A loop leucine with acidic neighbours marks this site on the methylated-DNA--[protein]-cysteine S-methyltransferase of an unclassified Sphingomonas, the target of a 65-residue minibinder. All structures and binding effects were computed rather than measured, and may be mistaken.

Target: MYARDWGVVTTPIGSIRIEGDDRTIHRINVLREREESRRPDRPAVLAAAEQLESWFEGELKAFDLALNPPGTPRGLVLRDGLIAVGYGETISYGGLSERLGSSARAIGQLCARNLFPIVVPCHRVLGTGNIGHYSAGDGVSTKQWLLDHERRHGGKA

Starting binder: EERMDASEFYRLLRRGDFPAAKALISGYFRRRARRHGRSSEYRRLRRRYRRRYLRARAAHRRARQ

This is the structural model for those sequences.
Amino acid sequence: MYARDWGVVTTPIGSIRIEGDDRTIHRINVLREREESRRPDRPAVLAAAEQLESWFEGELKAFDLALNPPGTPRGLVLRDGLIAVGYGETISYGGLSERLGSSARAIGQLCARNLFPIVVPCHRVLGTGNIGHYSAGDGVSTKQWLLDHERRHGGKA
Amino acid sequence: EERMDASEFYRLLRRGDFPAAKALISGYFRRRARRHGRSSEYRRLRRRYRRRYLRARAAHRRARQ
């Protein structure tokens, strides 16, 4: 059993709590209430905290973190497919489902159960002609903030 | 305008390749200083990356013990 650790990062969308151990991240939460910031010191949690800071600064475009795996191999395939939707890009629930041999409903469930908001970028999955749903932070307003942030810092064209 | 390759920096830190990570940030900040000088923004950004490098190195050393 590896030593557990946690941290809290202050961001423009609120406090973000990160939980994990020496090797993997277990959960990321965008908190509804402010918490005092706390810098973790175990390697995996520290990496997540500092990469999230770098992402909010507009400098990091792709995370390099070890996440706790999902409970099934299919869940991993779907999560990896979602992660592959790049910074500043978006895709519809239907479009991602076609890419992954899944259904829009399954993609919606993947997003709703996402334990790693921002890092696993469910904010990049949209409804057709609308922003869709978002369960982290303050819901749709948080999702819009994340999308606007990526648009401002995309750097490309 | 050239930006820090933050993704590569963090990848090198996770792999434990601290000499390469240090070289990457040193190279970037040398080029930035030549192009734009050593503004207060330059100094803040350089200090931030240096702190992240040092913290990651220390955390990895502690985890091995």

Binder helix 1 lay against target L60 and D64, while helix 3 ran past the target's glutamates toward P43. Throughout, changed residues belong to the binder and their contact partners to the target.

The first candidate was R55F, in helix 3. The arginine had paired with E50 while resting against the like-charged R39. In silico, affinity declined sharply relative to the running best, and no reliable pose emerged. The E50 salt bridge presumably mattered more than any repulsion from R39.

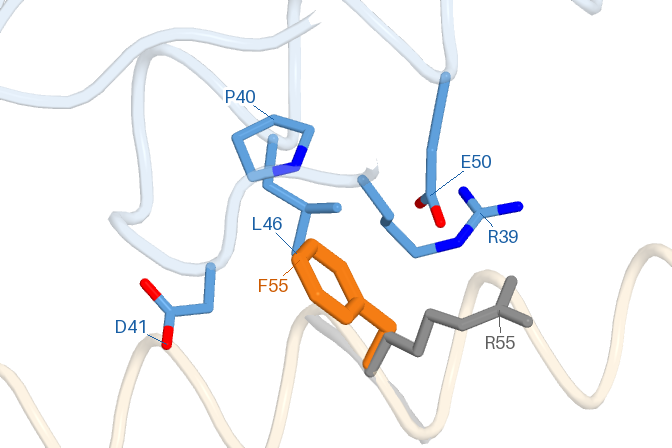
R55F overlaid on the earlier pose near R39 and E50, with the old side chain gray, the new one orange and target residues blue. The close-ups each come from a single predicted structure, whose polar contacts are dashed; the description keeps to bonds found in a majority of the models.

Next came Y10H, R52S and A56G. Y10, in helix 1, had contacted Q51, S54 and L60. In helix 3, R52 had bridged to E53 and E57, and A56 had grazed L46. The prediction flagged this candidate as much looser than the running best. It could not be placed with confidence; reduced packing, lost charge or a glycine-weakened helix could each have contributed.

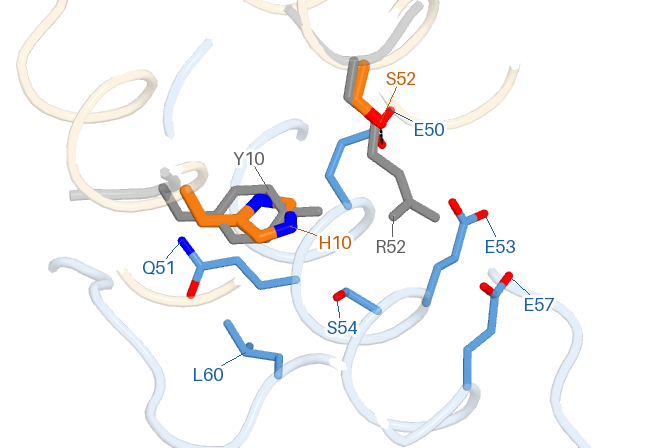
Y10H and R52S with target E50, Q51, E53, S54, E57 and L60.

R14L, Y49H and R55D followed. R14, in helix 1, had paired with D64, Y49 in helix 3 had brushed S54 and E59, and R55 had paired with E50. The combination was predicted to disfavor complex formation strongly. No dependable pose was found, plausibly because salt-bridging arginines were removed and an acid was introduced near E50.

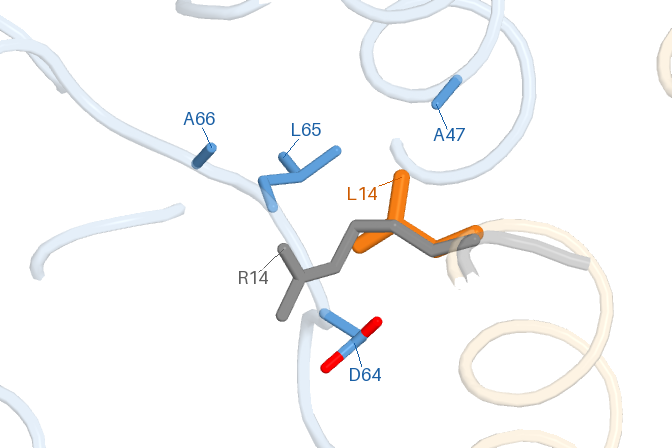
R14L overlaid on the earlier pose beside target D64, L65 and A66.

Y10F removed the hydroxyl from the ring lying against Q51, S54 and L60. With this change, predicted binding went up, and the candidate became the running best. F10 kept those partners and added E50, while binder A6 reached E59 and binder R52 lost its bridge to E53. The tyrosine had shown no hydrogen bond to the target, so a plain ring may have been cheaper to bury.

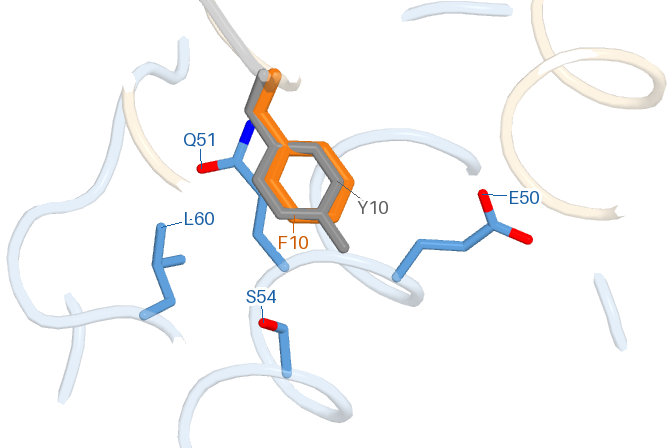
Y10F with target E50, Q51, S54 and L60.

R48Y and A63P both altered helix 3, where R48 had touched E57 and paired with E59, and A63 had rested on P43. The running best was predicted to remain much the better binder. The candidate had no trustworthy pose, perhaps because tyrosine lacked the charge or proline distorted the helix end.

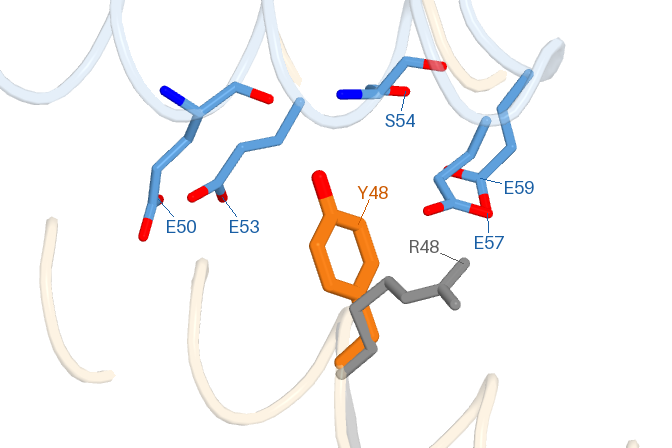
R48Y overlaid on the earlier pose near target E57 and E59.

R14H and A63S replaced the partners of D64 and P43, respectively. The binder bearing them was modelled to stick far less well than the running best. H14 hydrogen-bonded to D64 and S63 still met P43, but binder F10 lost L60. A mostly neutral histidine may have been a poor substitute for the salt bridge, although the two changes were not separated.

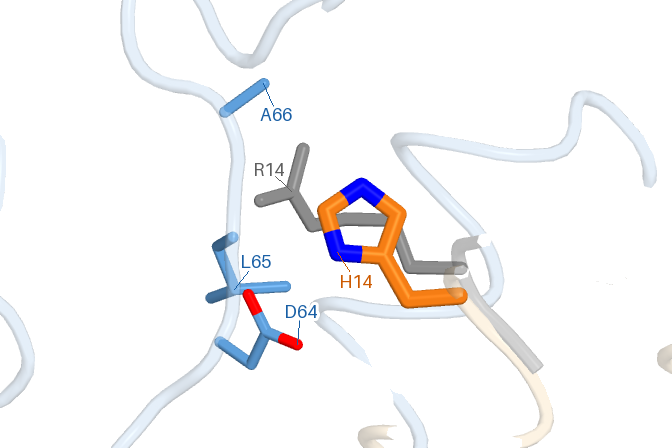
R14H with target D64, L65 and A66.

R52A truncated an arginine that by then lay against E50 and S54 and paired with E59. Computed affinity fell steeply relative to the running best. Alanine only grazed E50, and binder R48 and Y49 lost their polar links to E59, although binder R44 gained a bridge to E57. R52 thus appeared to steady its neighbours' contacts as well as making its own.

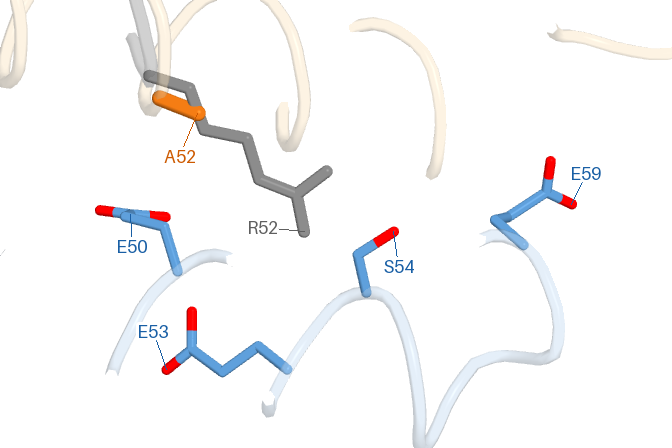
R52A with target E50, E53, S54 and E59.

F10W, R14F and R52L altered the ring beside L60 and the arginines paired with D64 and E59. This candidate was flagged as probably far looser than the running best. It adopted a different pose, with W10 against V77 and L100, F14 against R74 and L78, and L52 against D80. The more hydrophobic face seemingly no longer suited the acidic site.

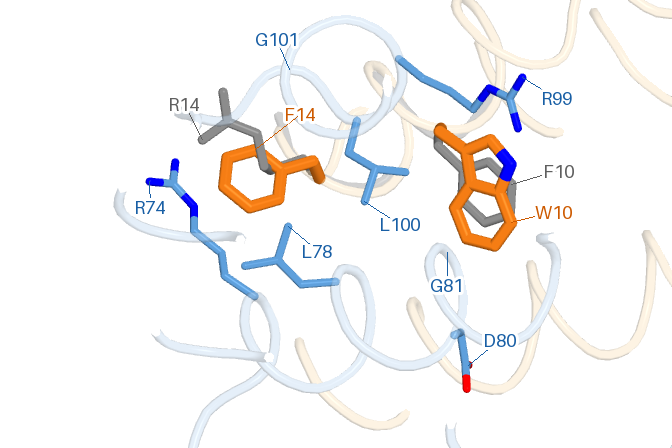
F10W and R14F near target R74, L78 and L100, with the old binder overlaid on the new pose.

R3K was then combined with Y49W. R3, in a loop, had touched A157 and sat near the like-charged K61, while Y49 had contacted and hydrogen-bonded to E59. The pair likely favored complex formation and was carried forward. K3 made no persistent contact, W49 lay against E59, and binder R14 gained L65. Either relief of repulsion or the broader ring could have been responsible.

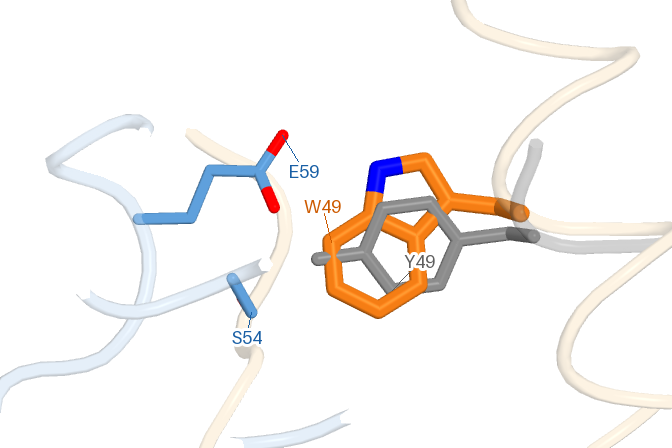
Y49W with target S54 and E59.

F10H and W49K replaced the ring beside L60 and the ring against E59. With both made, predicted binding went down. H10 kept the same partners and K49 formed a salt bridge with E59, so the contacts did not readily explain the decline. More polar side chains may have gained less from burial.

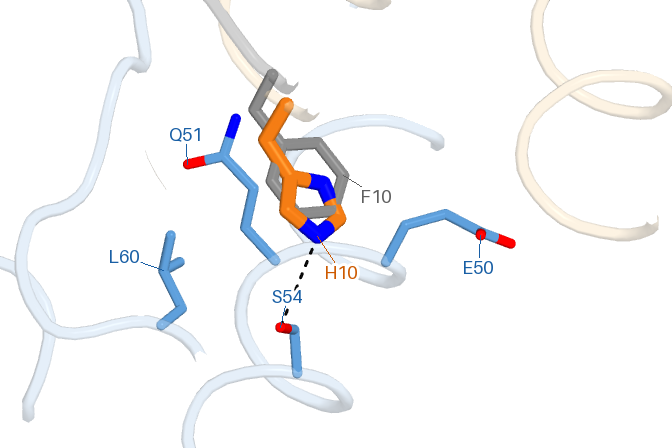
F10H with target E50, Q51, S54 and L60.

R52H replaced the arginine touching S54 and paired with E59. The running best was expected to stay the better binder by a wide margin. H52 hydrogen-bonded to E50 but made no bridge to E59, suggesting, as with alanine, that the position needed reach and charge.

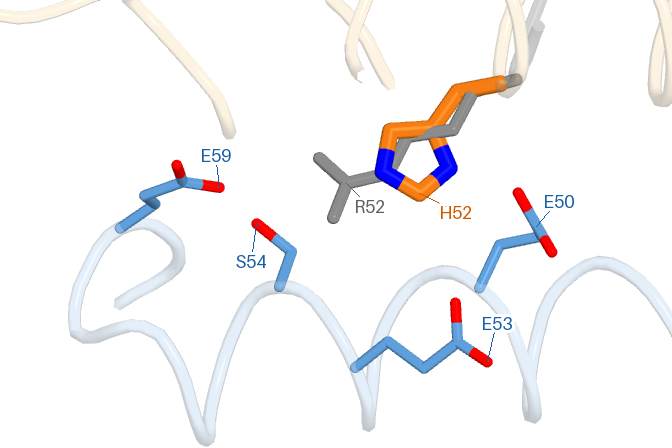
R52H with target E50, E53, S54 and E59.

H60W enlarged a helix 3 residue that had only skimmed P43. This binder was predicted to stick about as well as the running best and was not retained. Tryptophan also just skimmed P43, so its bulk apparently went unused.

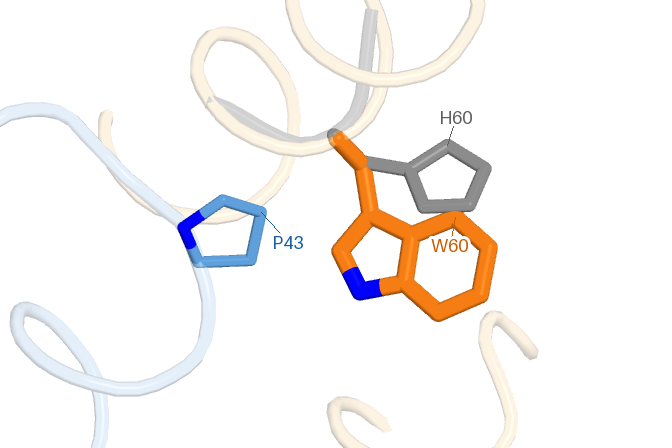
H60W with target P43.

E8R reversed the charge of a helix 1 residue with no lasting target contact. In silico, affinity was on par with the running best, which stayed unchanged. R8 likewise found no partner, suggesting that positive charge away from the interface offered little.

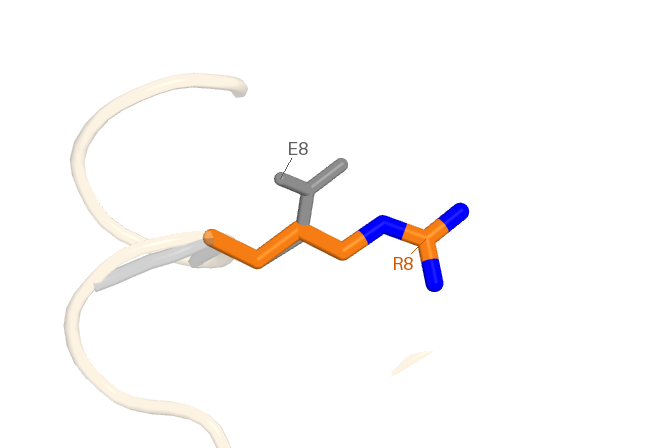
E8R, with no target residue close enough to be drawn.

K3R, R48M and R52K came together. K3 had been free of steady contacts, R48 had paired with E57 and E59, and R52 with E59. The candidate registered as probably much looser than the running best. R3 gained a bridge to E59, but M48 scarcely reached E57 and K52 turned to E50 and E53. Helix 3 may have suffered from losing its salt bridges to E57 and E59.

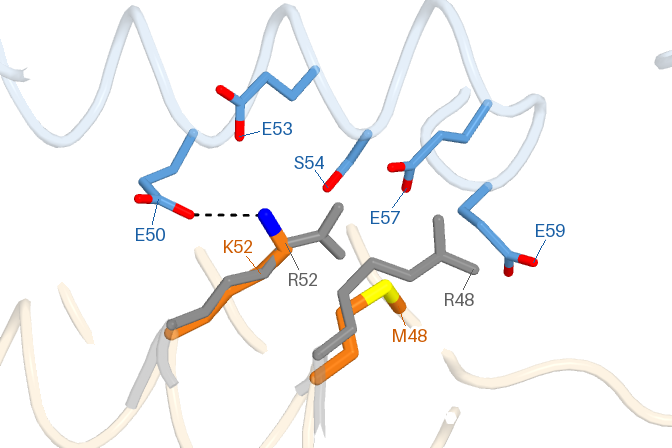
R52K and R48M with target E50, E53, E57 and E59.

G16E, in a loop, and R32K, in helix 2, altered residues without steady contacts; they accompanied R48K at the partner of E57 and E59. The set likely favored complex formation and became the running best. K48 kept both bridges, binder R52 added E57, and binder H60 settled against P43. Lysine evidently supplied the needed charge, although E16 and K32, still out of contact, could have helped indirectly.

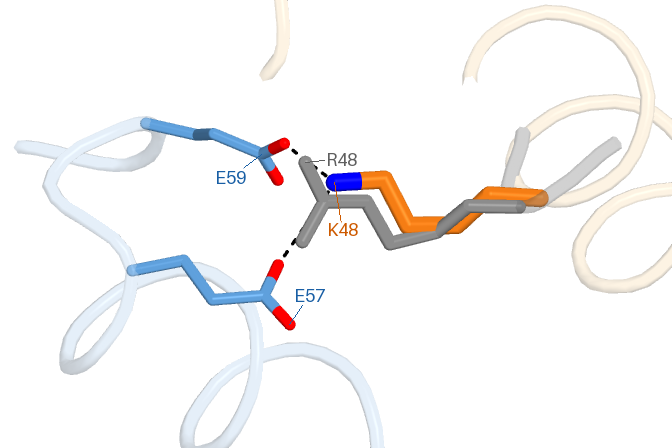
R48K with target E57 and E59.

A6K and R52K replaced a helix 1 alanine lying against E59 and L60 and the arginine bridging E57 and E59. With these changes, modelled binding dropped. K6 lost L60, binder F10 lost S54, and K52 again turned to E50 and E53. Crowding at position 6 or redirected charge at position 52 could have accounted for this.

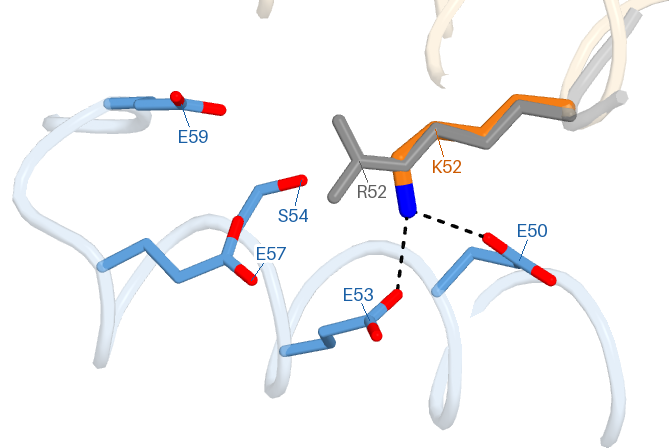
R52K with target E50, E53, E57 and E59.

The best design overall carried R3K, Y10F, G16E, R32K, R48K and Y49W. It was predicted to bind far better than the starting binder, through a confidently modelled interface.

Final binder: EEKMDASEFFRLLRREDFPAAKALISGYFRRKARRHGRSSEYRRLRRKWRRRYLRARAAHRRARQ

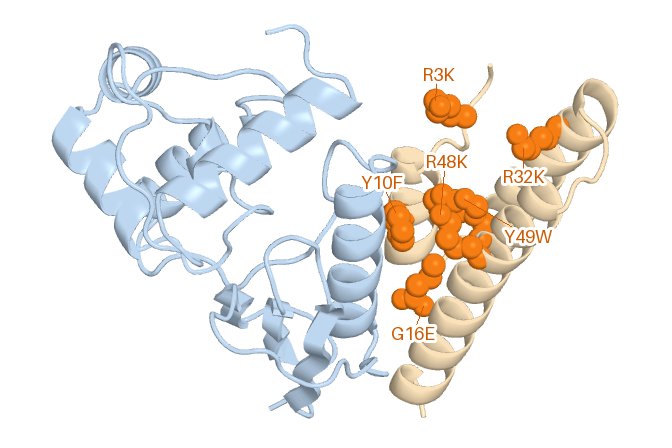
The final complex, with the target pale blue, the binder pale orange and side chains differing from the start as orange spheres.

For this target, the predictions favored a hydrophobic contact surrounded by well-placed positive charges. The clearest preferences, each tested by a lone change, were phenylalanine at binder position 10, against target Q51, S54 and L60, and arginine at 52 and 55, facing target E57, E59 and E50. Combined changes also pointed to arginine at 14 for D64, lysine or arginine at 48 for E57 and E59, an aromatic ring at 49 against E59, and a small residue at 6 beside L60. Binder alanines 59 and 63 rested on target P43, while changes at binder positions 8 and 60 made little difference. The predictions argued against neutral or acidic replacements for the salt-bridging residues and, less directly, against lysine at 52 or histidine at 10.